# Mutating a nanobody against a cyanobacterial nucleotidyltransferase family protein

The target is a nucleotidyltransferase family protein from Cyanophyceae: MVLTAIAQLAPAYPLVERVYLFGSVTQADRFHTNSDIDVAVEGTDAGTYFAFWRDLERLCFNWIIDLREINTPSHFTETIKQQGELVYERPDLAA

The starting nanobody, numbered sequentially like the target, is: QVQLQESGGGLVQPGGSLRLSCTASESISSFFGMGWYRQISGKERELVARIYIFPPGIDYSDSVKGRFTITRDNTKNTVYLQMNSLKRGDTAVYYCNARSLSIRVSGSIWGQGTQVTVSS

Folding the sequences together gives this model.
Amino acid sequence: MVLTAIAQLAPAYPLVERVYLFGSVTQADRFHTNSDIDVAVEGTDAGTYFAFWRDLERLCFNWIIDLREINTPSHFTETIKQQGELVYERPDLAA
Amino acid sequence: QVQLQESGGGLVQPGGSLRLSCTASESISSFFGMGWYRQISGKERELVARIYIFPPGIDYSDSVKGRFTITRDNTKNTVYLQMNSLKRGDTAVYYCNARSLSIRVSGSIWGQGTQVTVSS
């Protein structure tokens, strides 16, 4: 569900560079039907961030998406990139 | 820490109406969105209605379209769910949920739940 939604949406948002899953959704024994889905997005501006968040939630109807912006290097950002699951990368990262 | 307080649940006859209220401890104009979810005994939690502030939008589950209406009142920091034409299948615990725009609050904020019972 969420992987399909990301694959559909991310190409429509040219600023979005990478999308990761992290947290319980990446851990089959910890993910439950009442869990929020933790998603990280790299490359957004403020308008794109909220539009992507809303559209992603609408495609994932019954789930709540917790979308985190990881544009700025930090311990949190590095942890996501090291331990999260990369699920989308813009084909033209040099552009 | 943001808190949500639900009220308005209770016992009602089939065909009846109830209005649920969810009041936030801060201004709801600072939220990405708010919504109502319900859990019918023995089932998974499901969306009932959801209102987004940025960008604006309203979603209803198919099971409640035309019968339930979600609204918000920023001056009272409250989101309402008007439930009309209630059916026995609407019996559930109803939970308010909010997602904040604030960086200090990531993830979901849930109320404690309010019981709605539709019984003849």

All structures and binding effects here are computed estimates that experiments would have to confirm.

## Design 1

Relative to the starting nanobody, G57->A, S100->I and G107->E are predicted to bind about equally well. In CDR2, A57 only brushes target R54 and R58, and in CDR3, I100 grazes target W53 as serine did. Binder positions 107 and 108 lose their hydrogen bonds to target D66 and D36, perhaps offset by new packing elsewhere on target Y49, F50 and W53. The starting sequence remains the current lead.

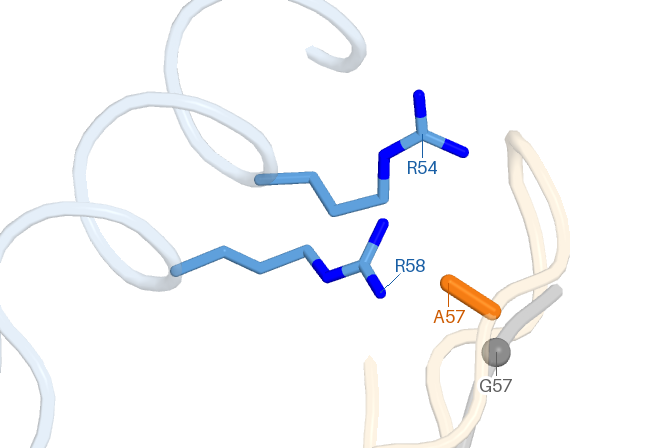
G57->A is shown beside target R54 and R58, with the old residue in gray, the new one in orange and the target in blue. Dashes in these pictures mark polar contacts in a single prediction; the description keeps to bonds found in a majority of the models.

## Design 2

The predicted effect of P56->Q with N97->D on affinity is detrimental. In the current lead, the backbone of CDR2 P56 hydrogen bonds to target R54, while CDR3 N97 lies at the edge of target I64. The variant cannot be placed reliably. Removing proline may loosen the loop, and aspartate is a poor neighbor for isoleucine. Neither mutation is kept.

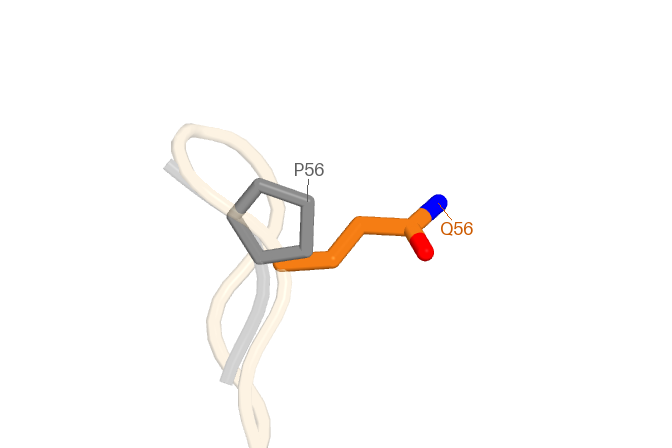
P56->Q is overlaid on the earlier pose, with no target residue near enough to draw.

## Design 3

For R50->D with Y52->R, both in CDR2, the computed verdict is a loss of binding. Binder R50 had hydrogen bonded to the backbone of target F61, and binder Y52 had packed on target R54 and hydrogen bonded to E57. The new binding geometry is uncertain, but both charges look ill placed: aspartate would lie near the target's acidic E57, and arginine near its R54 and R58. The current lead stays.

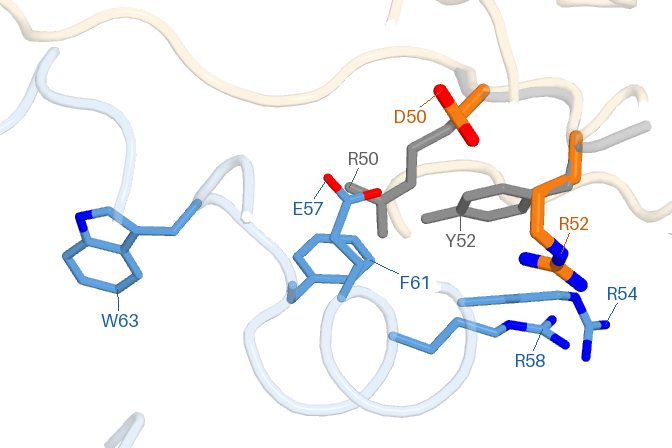
R50->D and Y52->R are overlaid on the earlier pose beside target R54, E57, R58, F61 and W63.

## Design 4

Grafting Y52->F and S100->M onto the current lead improves its predicted grip on the target. Without the hydroxyl, binder F52 gives up the hydrogen bond to target E57 and packs on R54 and R58, whose long side chains suit an aromatic ring. Binder R50 now forms a salt bridge with E57, plausibly taking over from the tyrosine.

In CDR3, M100 still only skims target W53. Binder P55 and I103 add packing on target F50 and E69, while hydrogen bonds from binder P55 and S108 disappear. Credit cannot be divided between the mutations, and both enter the current lead.

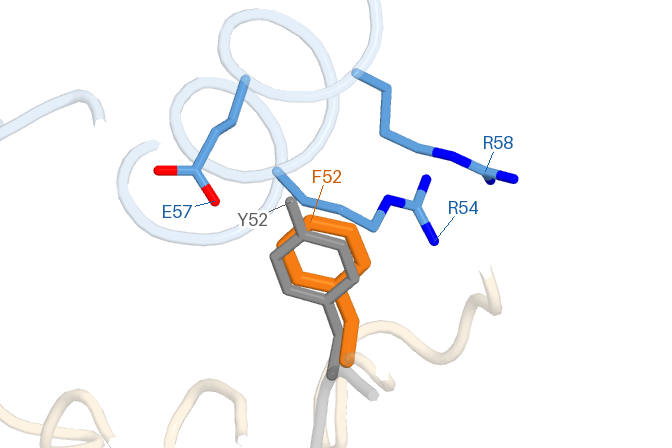
Y52->F is shown with target R54, E57 and R58.

## Design 5

When introduced into this binder, R50->L and S106->E are expected to impair binding severely. No dependable pose emerges. Leucine cannot supply binder R50's salt bridge to target E57 or its hydrogen bonds to the E57 and F61 backbone. In CDR3, S106 had rested on target R68, and any attraction between glutamate and that arginine fails to rescue the pair. Both mutations are dropped.

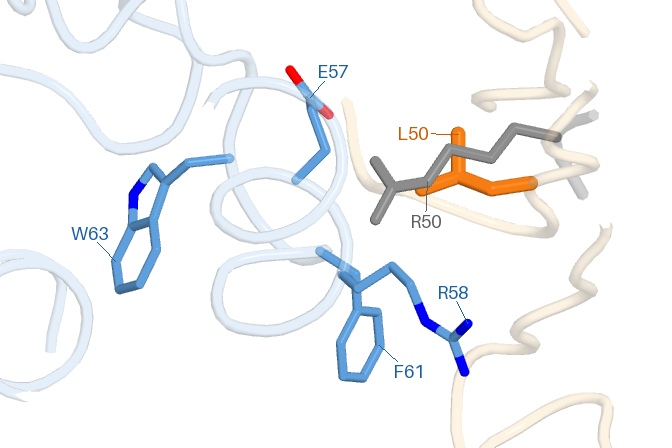
R50->L is shown with target E57, R58, F61 and W63.

## Design 6

Relative to the current lead, F32->R and D59->W make the modelled interaction much weaker. CDR1 F32 had nestled against F50, W53 and R54 on the target helix, and CDR2 D59 had formed a salt bridge with target R58. The variant's position is unresolved, but it probably suffers from putting a positive charge on a largely aromatic patch and removing the partner of R58. The current lead stays.

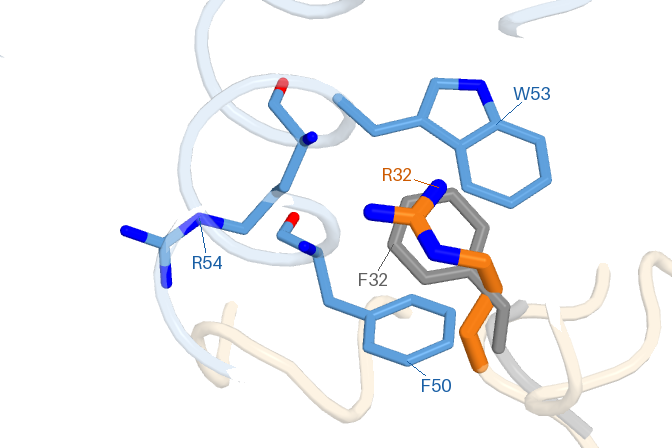
F32->R is overlaid on the earlier pose beside target F50, W53 and R54.

## Design 7

The expected effect of R50->M with L101->N on affinity is strongly detrimental, and the model settles on no trustworthy arrangement. Methionine at binder position 50 has length but no charge to offer target E57. In CDR3, asparagine replaces a leucine that packed on target F50, likely weakening a hydrophobic contact as well. Neither is retained.

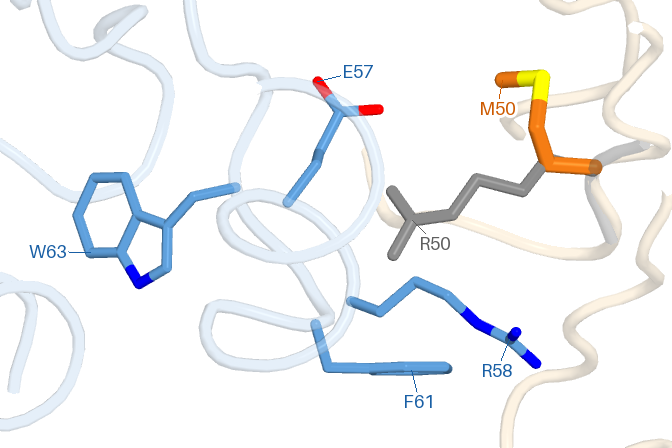
R50->M is overlaid on the earlier pose beside target E57, R58, F61 and W63.

## Design 8

For F32->Y, R50->W and I103->N, the prediction is a large loss of binding. Tryptophan removes the charge facing target E57, and asparagine replaces a CDR3 isoleucine that packed on target A46, Y49, F50 and E69. Tyrosine preserves the ring at binder position 32 but adds a hydroxyl. With three changes and no reliable pose, that hydroxyl's own effect is unknown. All three are discarded.

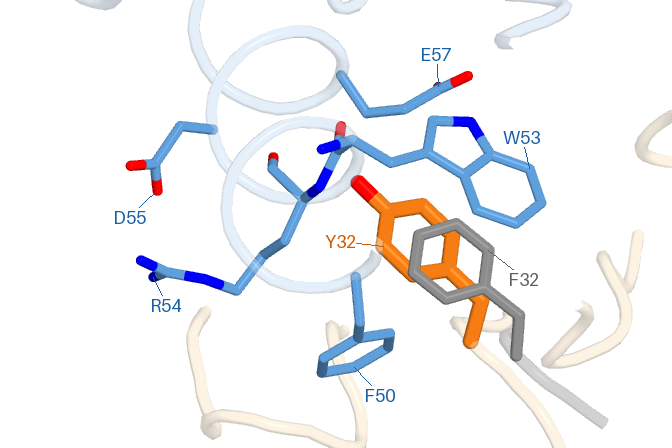
F32->Y is shown with target F50, W53, R54, D55 and E57.

## Design 9

Grafting L101->K and S108->R onto CDR3 of the current lead loosens its predicted grip. Binder R108 gains a salt bridge with target D36, where serine had only grazed I64, but neighboring binder G107 loses its backbone hydrogen bond to target D66. Binder K101 still packs on target F50, though a charged residue may suit that ring less well than leucine. The added salt bridge is not enough, and the current lead stays.

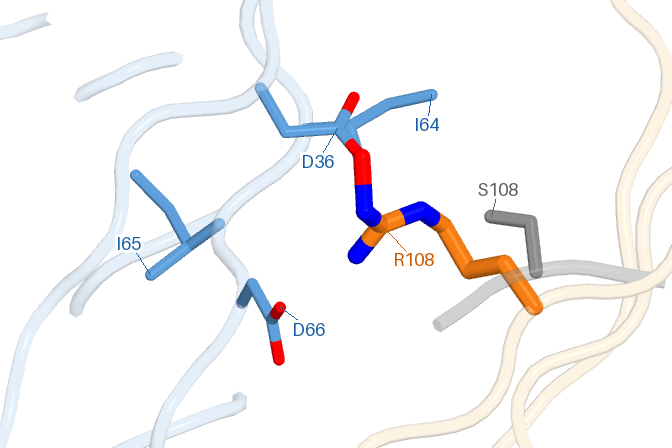
S108->R is shown with target D36, I64, I65 and D66.

## Design 10

When introduced together, G57->A and S106->F improve computed binding. Binder A57 packs on target R58, which glycine scarcely reached. Binder F106 lies against R68 on the target strand, offering a broader surface than serine and possibly a cation–π interaction. G57->A brought no net gain in Design 1, which hints that F106 matters, but the accompanying mutations and the parent sequence differed. Both join the current lead.

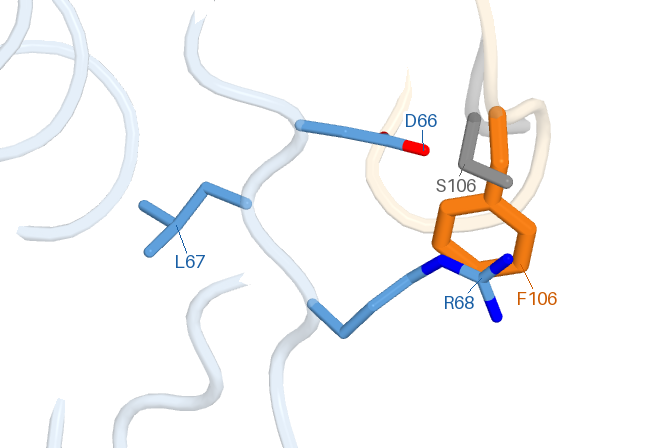
S106->F is shown with target D66, L67 and R68.

## Design 11

Relative to the current lead, F32->L and D59->A make the predicted interaction far weaker, leaving the binder's placement in doubt. Leucine is hydrophobic but lacks the flat ring that met target F50, W53 and R54, and alanine cannot form a salt bridge with target R58. As in Design 6, the two binder positions change together, so either could be responsible. Neither mutation is kept.

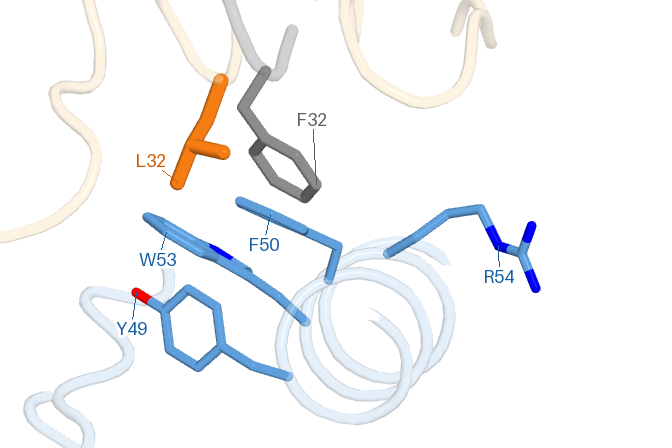
F32->L is shown with target Y49, F50, W53 and R54.

## Design 12

The modelled effect of R50->K, S102->G and F106->Y on affinity is strongly detrimental. Binder K50 keeps the salt bridge with target E57 but hydrogen bonds to the backbone of W63 instead of E57. Binder Y106 barely reaches target R68, and G102 loses serine's light touch on target Y49 and F50.

Binder F32, R99 and I103 also lose packing on target F50, W53 and Y49, respectively. These conservative-looking changes seem to shift the whole fit, even with the charge preserved. The current lead stays.

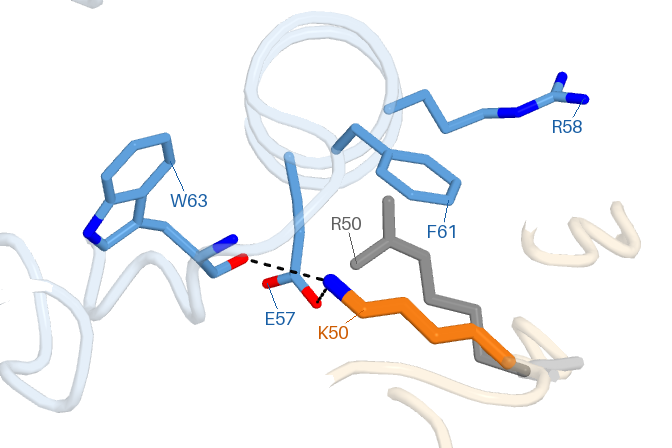
R50->K is shown with target E57, R58, F61 and W63.

## Design 13

For F32->I with F54->L, the computed result is a steep loss of binding. The variant has no well-defined pose. CDR2 F54 had only skirted target F50, whereas binder F32 had packed on target F50, W53 and R54. Replacing F32 with a branched aliphatic side chain is therefore the likelier cause, although F54 could help shape its loop. Both mutations are dropped.

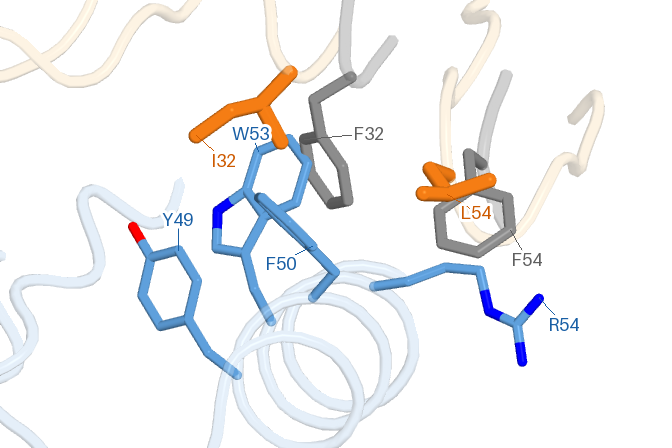
F32->I and F54->L are shown with target Y49, F50, W53 and R54.

## Design 14

Grafting G33->V, F54->Y and I58->L onto the current lead tightens its predicted grip. CDR1 position 33 has no steady target contact before or after, and CDR2 positions 54 and 58 still only brush target F50 and R58, respectively. The one addition is packing of binder A57 on target R54. The contacts explain little here, though the loops may be better supported. All three mutations enter the current lead.

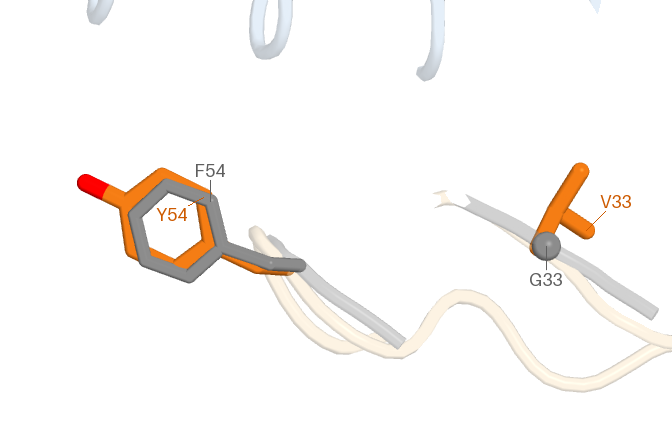
F54->Y and G33->V are shown, with no target residue close enough to draw.

## Design 15

When introduced into CDR3, S102->W and F106->H are predicted to impair binding. Despite its size, binder W102 only grazes target F50, as serine did. Binder H106 keeps the packing on target R68 and adds a hydrogen bond, and binder I103 gains contact with target A46. These contacts do not account for the decline, which may reflect poorly buried tryptophan or the smaller, more polar histidine ring. The current lead stays.

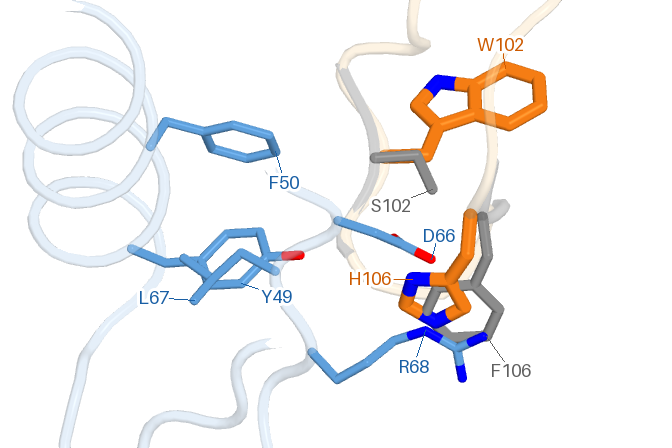
F106->H and S102->W are shown with target Y49, F50, D66, L67 and R68.

## Design 16

Relative to the current lead, F52->S, Y54->K and A57->L in CDR2 make the expected interaction much weaker. No convincing pose is found. Serine removes the ring that packed on target R54, E57 and R58, and leucine may crowd the space that alanine filled beside R54 and R58. Lysine also brings positive charge toward this arginine-bearing helix. None is kept.

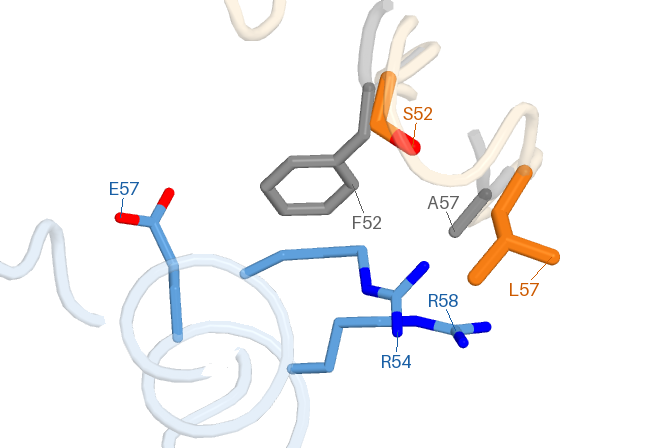
A57->L and F52->S are overlaid on the earlier pose beside target R54, E57 and R58.

## The final design

Design 14 is the best overall, carrying G33->V, Y52->F, F54->Y, G57->A, I58->L, S100->M and S106->F. It is predicted to bind far better than the starting nanobody, with a confidently modelled interface.

Its sequence is: QVQLQESGGGLVQPGGSLRLSCTASESISSFFVMGWYRQISGKERELVARIFIYPPALDYSDSVKGRFTITRDNTKNTVYLQMNSLKRGDTAVYYCNARMLSIRVFGSIWGQGTQVTVSS

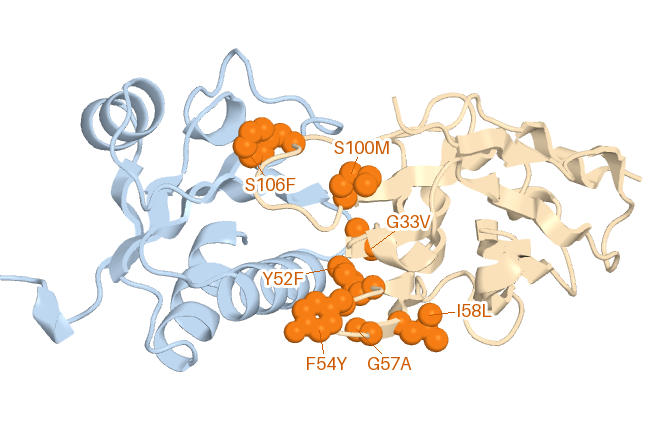
The final complex shows the target in pale blue, the binder in pale orange and the side chains that differ from the start as orange spheres.

## What the target wants from a binder

The predictions favor hydrophobic cover for the target helix's Y49, F50 and W53, supplied by binder F32, P55, L101 and I103. Farther along, they favor complementary charges, with binder R50 and R99 meeting target E57 and binder D59 meeting target R58. Phenylalanines at binder positions 52 and 106 and a small alanine at 57 suit the target's arginines R54, R58 and R68. Binder framework residues Y37 and W110 pack on target I64, and L47 on target F61, though these were never varied.

The predictions argue against replacing binder R50 or F32, even conservatively, against removing D59, and against polar or charged residues at binder positions 101 and 103. Extra salt bridges or hydrogen bonds do not by themselves guarantee a predicted gain. Because every design combines mutations, these preferences for individual positions remain inferences.